User: How does a binder cover a surface where small hydrophobic side chains lie among arginines, glutamines and a histidine? That is the problem at this mostly helical site on a globin domain-containing protein from Rhabditomorpha.

The target sequence is: MSGRRTSTTLIPLTQAQIHLVRALWRQIYTSKGPTVIGTSMYHRLCFKCPEVKEQIRRVQLPSKFQHHDSFVKAHCKAIGELIDQVVDSLDNLDNMTSELIRIGKVHALLLRGELTGKLWNMVAETFIDCTLEWGDRRCRSETVRKAWALIVAFVIEKIKLAETNAADATINASYRCVVVSFD

The starting minibinder, 93 residues long, is: MTNEEYEKKIIKDLVEILGEETAKKILEFARKYGIDLEDDEYEERAEEAGLTEKEREGLLILQAFAIMKRHKNPGLTDEEIIEMFEKALEKSR

Co-folded model of the target and the binder:
Amino acid sequence: MSGRRTSTTLIPLTQAQIHLVRALWRQIYTSKGPTVIGTSMYHRLCFKCPEVKEQIRRVQLPSKFQHHDSFVKAHCKAIGELIDQVVDSLDNLDNMTSELIRIGKVHALLLRGELTGKLWNMVAETFIDCTLEWGDRRCRSETVRKAWALIVAFVIEKIKLAETNAADATINASYRCVVVSFD
Amino acid sequence: MTNEEYEKKIIKDLVEILGEETAKKILEFARKYGIDLEDDEYEERAEEAGLTEKEREGLLILQAFAIMKRHKNPGLTDEEIIEMFEKALEKSR
Repeated sequence: MSGRRTSTTLIPLTQAQIHLVRALWRQIYTSKGPTVIGTSMYHRLCFKCPEVKEQIRRVQLPSKFQHHDSFVKAHCKAIGELIDQVVDSLDNLDNMTSELIRIGKVHALLLRGELTGKLWNMVAETFIDCTLEWGDRRCRSETVRKAWALIVAFVIEKIKLAETNAADATINASYRCVVVSFD
Repeated sequence: MTNEEYEKKIIKDLVEILGEETAKKILEFARKYGIDLEDDEYEERAEEAGLTEKEREGLLILQAFAIMKRHKNPGLTDEEIIEMFEKALEKSR
């Protein structure tokens, strides 16, 4: 039996796929901005899974936020900014691996495991659905759809690595504040 | 990355991948059928024209260039975009 499986970091995007995704994403990002993009994803995710809204409502607010609405807005902005960072790194997605694992660890600790697998599958589906709505008809081409599927698969794989590594996390660790993810 | 940086990478990659003769073939194809073909039509026209895999990839890269240019100026025609691309190729030498 071979040794423990290690995560592989590169995905087989073609140069055409990288250029098309960047060009189409640039239209979306400059017209909407990260907060609108992240908010669209959040609303669609919450429609599919109302438990997400409840989990976020119960998060202990980092000290710099006065209201959950402000926290949610900042989180939505961070989602949009993360997608932009991923797109900017398409030439070498491995540059994103450490940040994606960190994001996974924070969420695994905060969600107590009950949404973790369901959450990331639904995030993947939600993002793909949003890309079909955001851009022009080239966003629906087979070349572009396959590219986003590969990109999303990479992102979710790295986030889920934290689930595997956090399997021995204690219940006390899951109550820790989420402040680190926003600092 | 700025729009100008993305455009430069597009031109660089196209020249490096395809060479000057292949770029001419792609531009002839784009002049005949347009840049912005849907998947089914693209496959049919590319097959009919006998485009290689590299030439087909180059055409998709030209589509990315057109998307970037039309983001700034939505009224650009395919011919105008092709002329902009040709000028960019000359400057990249």

Model: It has to bury nonpolar surface while leaving the polar groups access to partners or water. All structures and binding effects discussed here are computed by a model, not measured in a laboratory.

User: The first round makes the binder mutation D13R. What happens?

Model: D13, on the binder's first helix, hydrogen-bonds to target H19 and rests against it. With arginine, predicted affinity falls sharply relative to the parent, meaning the best design so far. The model finds no reliable bound arrangement. A long, positive side chain may fit badly so near the histidine.

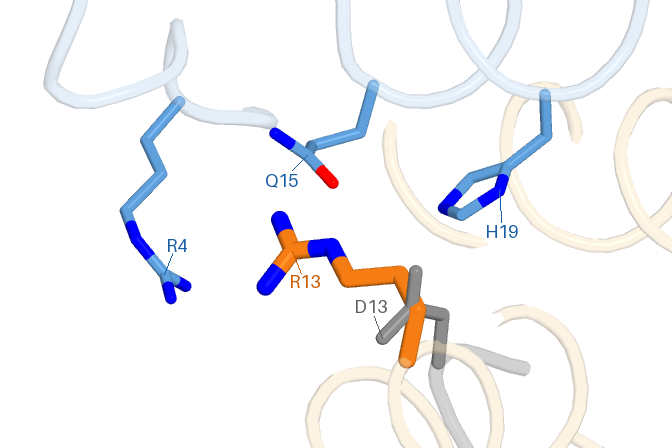
D13R with target R4, Q15 and H19, showing the old side chain in gray, the new one in orange and target residues in blue. These views use one predicted model apiece and draw its polar contacts as dashes; the text counts only contacts that most of the models share.

User: What about Y6N+Q63E+I67Q?

Model: Binder Y6 lies against target R22 and R26. On the fourth helix, Q63 hydrogen-bonds to target R138, and I67 covers target A23, L24 and R138. The variant is a far poorer predicted binder and cannot be placed with confidence. Lost nonpolar packing is a plausible cause, but no single mutation can be blamed.

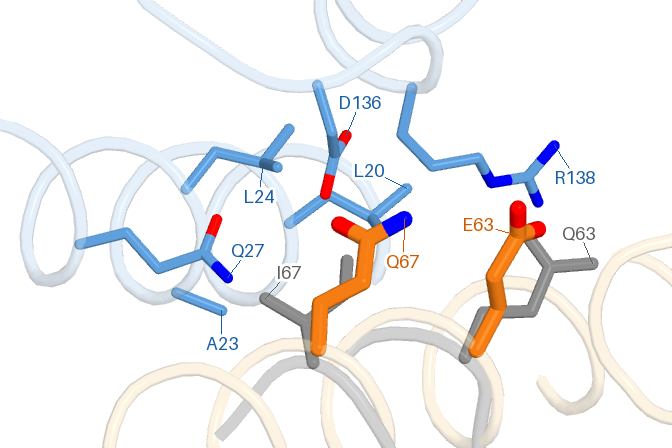
I67Q and Q63E overlaid on the parent's pose, near target A23, L24 and R138.

User: How does M1Q+Y6D+D13T fare?

Model: M1, at the binder's tip, has a backbone hydrogen bond with target D88, while Y6 meets the two arginines and D13 the histidine. This set is expected to enhance affinity and becomes the parent. T13 contacts and hydrogen-bonds to both target Q15 and H19, D6 forms a salt bridge with target R26, and Q1 only grazes the surface. Binder N3 loses its hydrogen bond to R26. The threonine's extra partner may help, though three things change together.

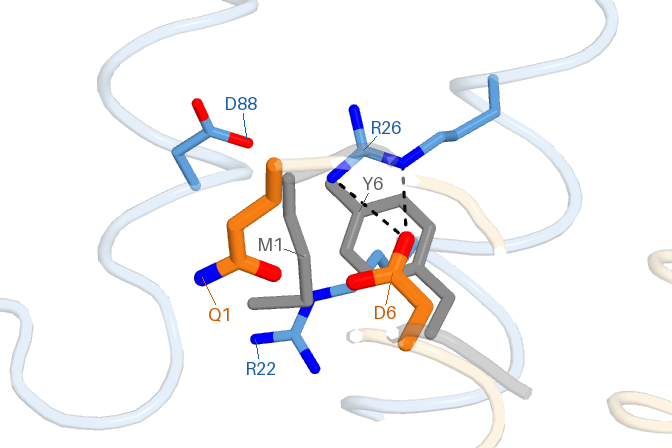
Y6D and M1Q with target R22, R26 and D88.

User: And N3S+I10P+E57Y?

Model: Binder N3 now just brushes target R26, I10 leans on target H19, and E57 hydrogen-bonds to the backbone of target Q15 and A16. The calculation strongly disfavors the combination and gives no trustworthy pose. Proline may disrupt the first helix, and tyrosine may be unable to reproduce the glutamate's bonds.

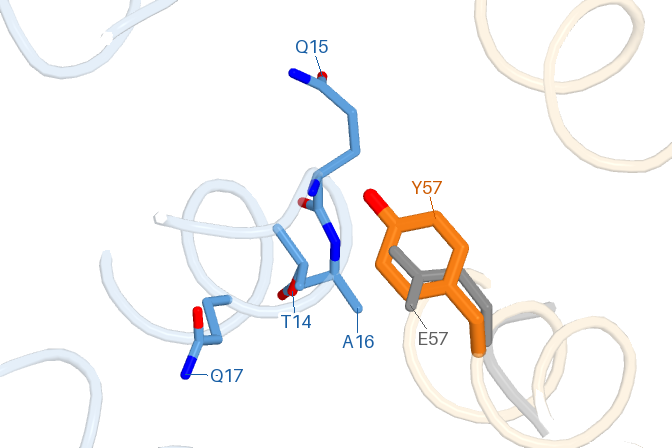
E57Y overlaid on the parent's pose, beside target T14, Q15, A16 and Q17.

User: What does Q1M do alone?

Model: Q1 makes only glancing contact with target R26 and D88. Predicted affinity is about the same with methionine, so the parent keeps Q1. M1 gains a backbone hydrogen bond with R26 and rests on D88, but contacts at a probably mobile chain end may be worth little.

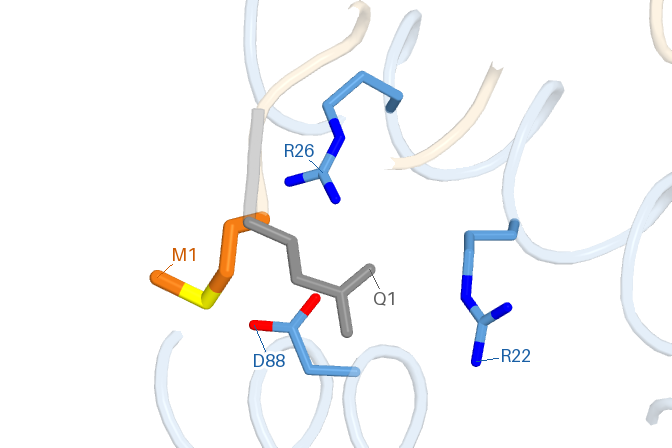
Q1M with target R22, R26 and D88.

User: What follows from L60V?

Model: L60, on the fourth helix, sits against target A16 and L20. Valine is expected to reduce affinity greatly. It touches the same two residues, so the contacts alone do not explain the drop. Perhaps a shorter side chain, branched at its beta carbon, fills the space less well and suits the helix less.

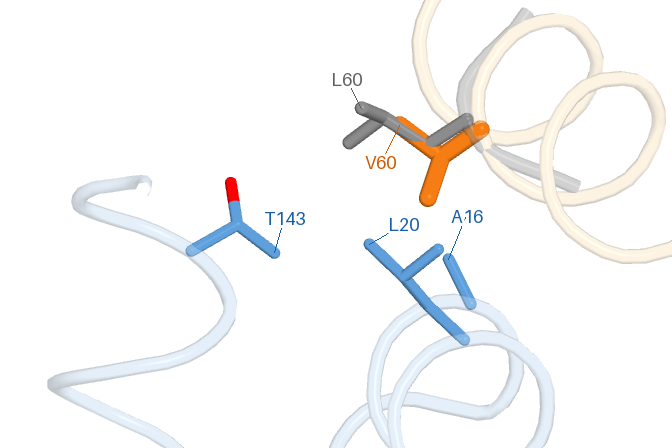
L60V with target A16, L20 and T143.

User: How about Q1M+E43S+I61H?

Model: Q1 is peripheral, E43 on the third helix lies near the like-charged target E142, and I61 on the fourth contacts target A16. The variant is far inferior by the score. S43 has no lasting contact, H61 meets target Q15 and A16, and binder T13 loses its hydrogen bond to H19. As Q1M alone is neutral, suspicion falls on the other two, with a polar ring at 61 possibly disturbing its neighbors.

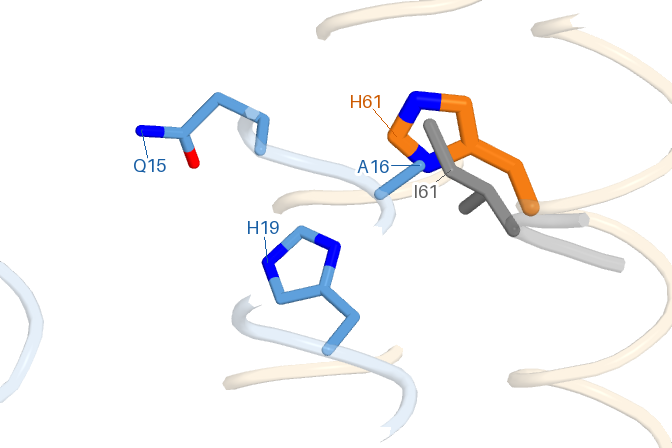
I61H with target Q15, A16 and H19.

User: What is the prediction for K9R?

Model: K9, on the first helix, forms a salt bridge with target D91 but lies near the positive target R22. The calculation has no real preference, and lysine stays. R9 pairs with target D88 instead and lies against R22, apparently trading one salt bridge for another while the repulsion remains.

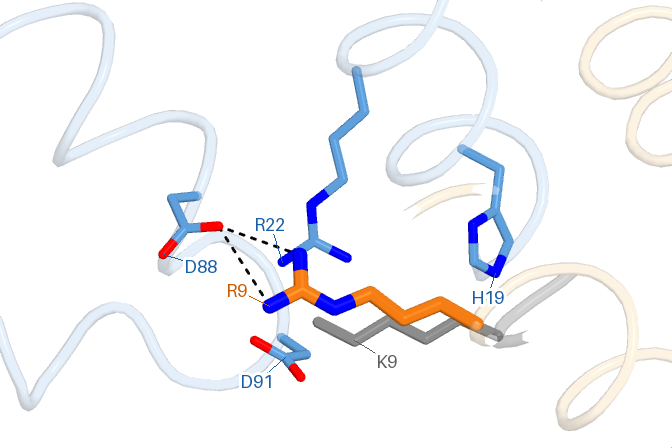
K9R with target H19, R22, D88 and D91.

User: The next round is L37T+M68L+H71L. How does it compare?

Model: L37, in a binder loop, skims target R137 and R138. On the fourth helix, M68 contacts target A23, and H71 contacts target Q27 and T30. Predicted affinity rises, and this becomes the parent. L68 covers A23 and R26, L71 covers R26 and Q27, and T37 has no steady partner. In the loop, E38 gains contact with R138 while D39 lets go of target S141 and E142. The leucines may suit the nonpolar stems of arginine and glutamine, although their contribution is not isolated.

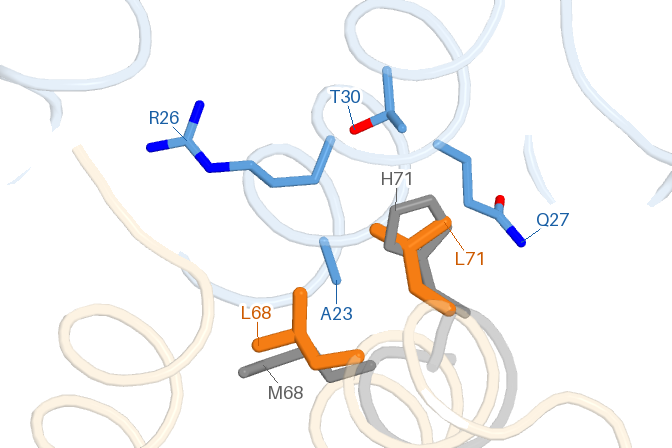
H71L and M68L with target A23, R26, Q27 and T30.

User: What about F29L+T37G+L60D?

Model: Neither F29, on the second helix, nor T37 touches the target consistently, whereas L60 covers target A16 and L20. Predicted affinity falls steeply. D60 retains only L20, and binder E57 and I61 lose contacts with target Q15. Burying a charge against a hydrophobic patch is a likely cost, though the other mutations could affect the fold.

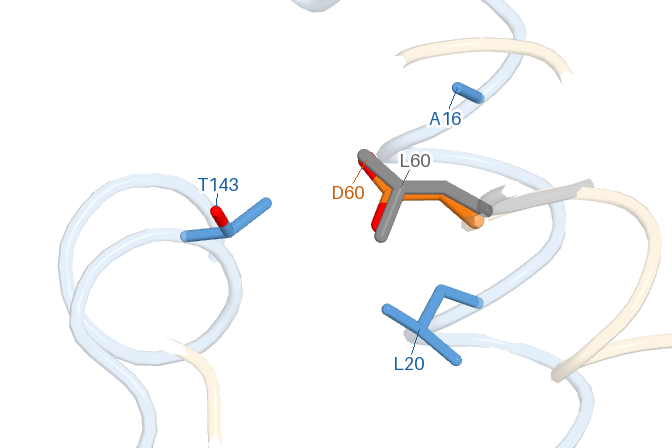
L60D with target A16, L20 and T143.

User: And D6Y?

Model: D6 rests on target R22 and forms a salt bridge with target R26. Returning to the starting tyrosine gives a better predicted binder, which is carried forward. Y6 lies against both arginines and hydrogen-bonds to target D88, and binder N3 regains its bond to R26. A broad ring with a polar tip seems to serve these arginines better than a simple opposite charge.

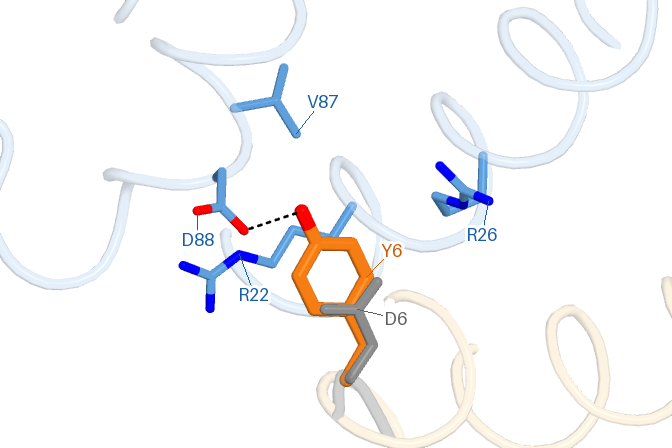
D6Y with target R22, R26, V87 and D88.

User: How does K9L fare?

Model: K9 still pairs with target D91 close to target R22. Predicted affinity is essentially unchanged, and the parent stands. L9 makes only faint contact with target H19 and R22. Losing an attraction and a repulsion together may cancel out, or, given the arginine result, this position may simply matter little.

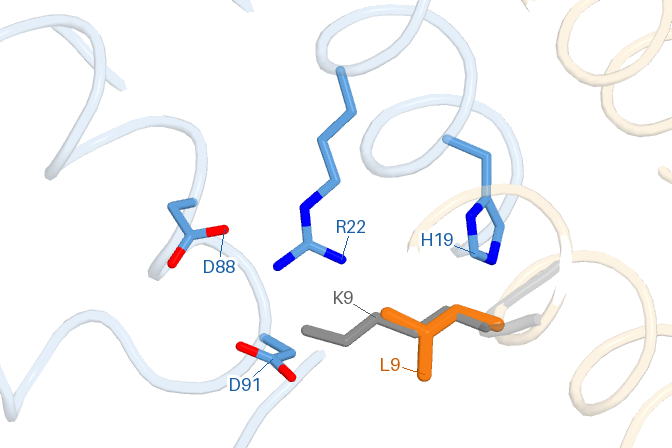
K9L with target H19, R22, D88 and D91.

User: What does E57L do?

Model: E57, on the fourth helix, hydrogen-bonds to the backbone of target Q15 and A16 and rests on A16. Leucine is expected to reduce affinity. It scarcely reaches A16, and binder I17 loses contact with Q15. The carboxylate probably satisfies exposed backbone amides at the start of the target helix, which a hydrocarbon cannot do.

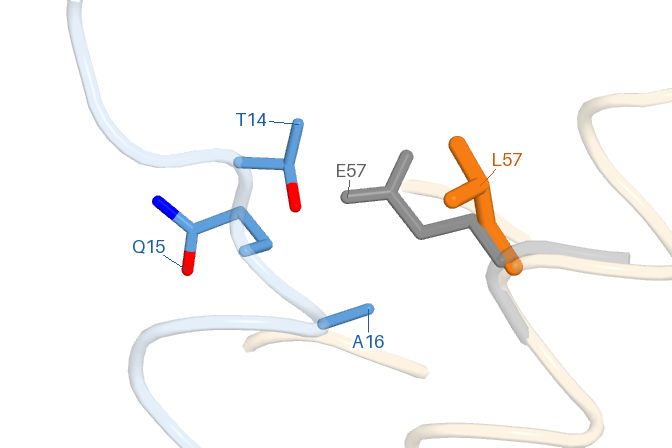
E57L with target T14, Q15 and A16.

User: What happens with N3W+E38Y+L60I?

Model: Binder N3 hydrogen-bonds to target R26, E38 lies against target R138, and L60 covers target A16 and L20. This set is strongly disfavored by the calculation. W3 rests on R26, Y38 on R137 and R138, and I60 keeps the leucine's partners, but E57 loses its backbone bonds. Beta branching at 60 might shift the helix, in keeping with the valine result, though the effects cannot be separated here.

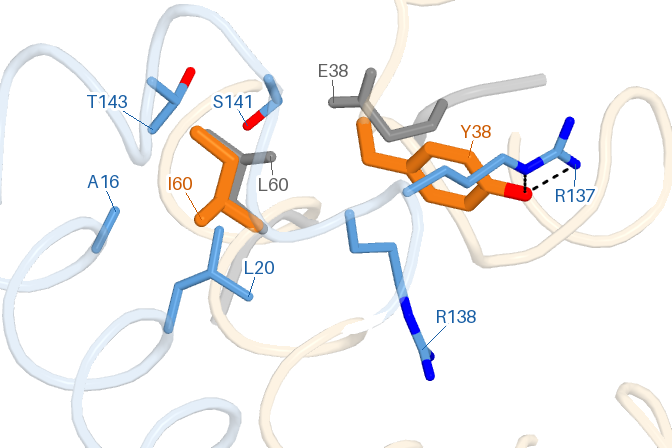
E38Y and L60I with target A16, L20, R137 and R138.

User: And N3W by itself?

Model: N3 makes its hydrogen bond to target R26 from early in the first helix. The variant is inferior by the score, though less so than the triple. W3 contacts R26 without that bond, and binder Y6 loses its hold on R26, suggesting that the rings compete. E38Y, L60I or both therefore probably add to the previous round's loss.

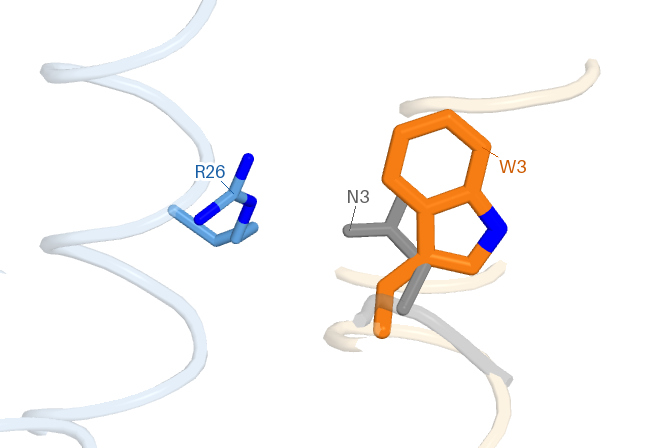
N3W with target R26.

User: How about L60I+I61S+I67L?

Model: All three sit on the fourth helix: L60 against target A16 and L20, I61 against Q15, A16 and H19, and I67 against A23, L24, Q27 and R138. The result is a much poorer predicted binder. I60 keeps its partners, S61 hardly reaches the target, and L67 loses Q27. Binder T13 and I17 lose packing too. The small serine may leave a gap, while the other two alter the shape of a close fit.

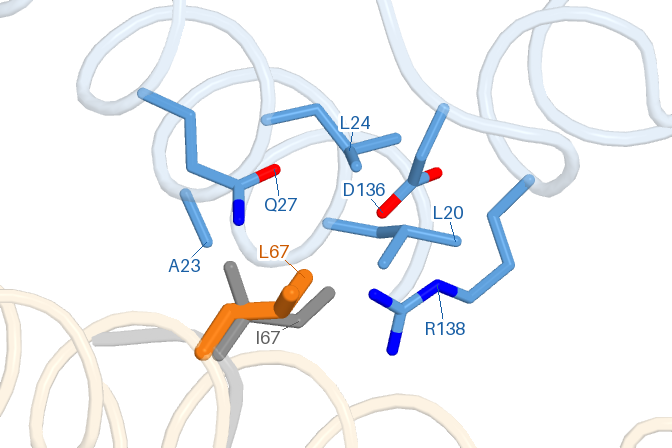
I67L with target A23, L24, Q27 and R138.

User: What is the prediction for L68V?

Model: L68 spans target A23 and R26. With valine, predicted affinity falls a long way. V68 reaches only A23, and binder T13 loses its hydrogen bond to target Q15. Since methionine is accommodated in earlier parents, valine is probably too short or too awkwardly branched for this helical position.

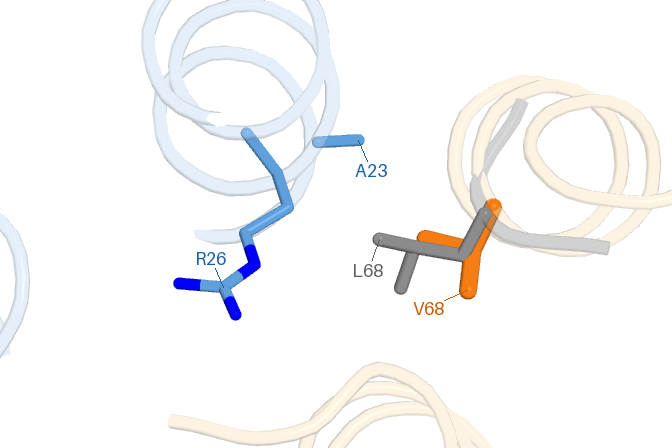
L68V with target A23 and R26.

User: Which design ranks highest overall?

Model: The parent that emerges from D6Y, a far better predicted binder than the start, with a confidently modelled interface. It differs from the start by M1Q+D13T+L37T+M68L+H71L.

Its sequence is: QTNEEYEKKIIKTLVEILGEETAKKILEFARKYGIDTEDDEYEERAEEAGLTEKEREGLLILQAFAILKRLKNPGLTDEEIIEMFEKALEKSR

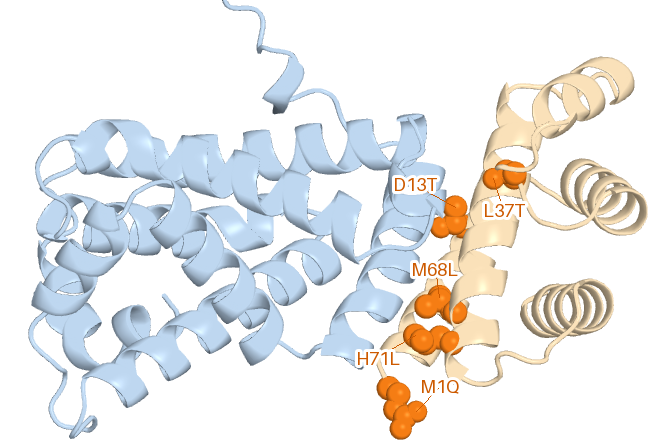
The whole final complex, with the target pale blue, the binder pale orange and side chains that differ from the start as orange spheres.

User: So what does this target want from a binder?

Model: The predictions favor a hydrophobic face on the fourth helix, with L60, I61, A64, I67, L68 and L71 covering the target from A16 to Q27. Leucine is strongly preferred to valine at 60 and 68, while the evidence at 61, 67 and 71 comes only from combined mutations, and A64 is never varied.

Around that face, they favor well-placed hydrogen bonds: binder E57 to the backbone of target Q15 and A16, N3 to R26, and Y6 to D88, its ring lying against R22 and R26. The best design also bonds a compact T13 to target Q15 and H19, and Q63 to target R138, though neither is tested alone. Binder positions 1 and 9 tolerate the substitutions tried.

The predictions argue against arginine at 13, tryptophan at 3, leucine at 57 and valine at 60 or 68. Less directly, they also argue against proline in the first helix and charged or polar side chains within the hydrophobic face.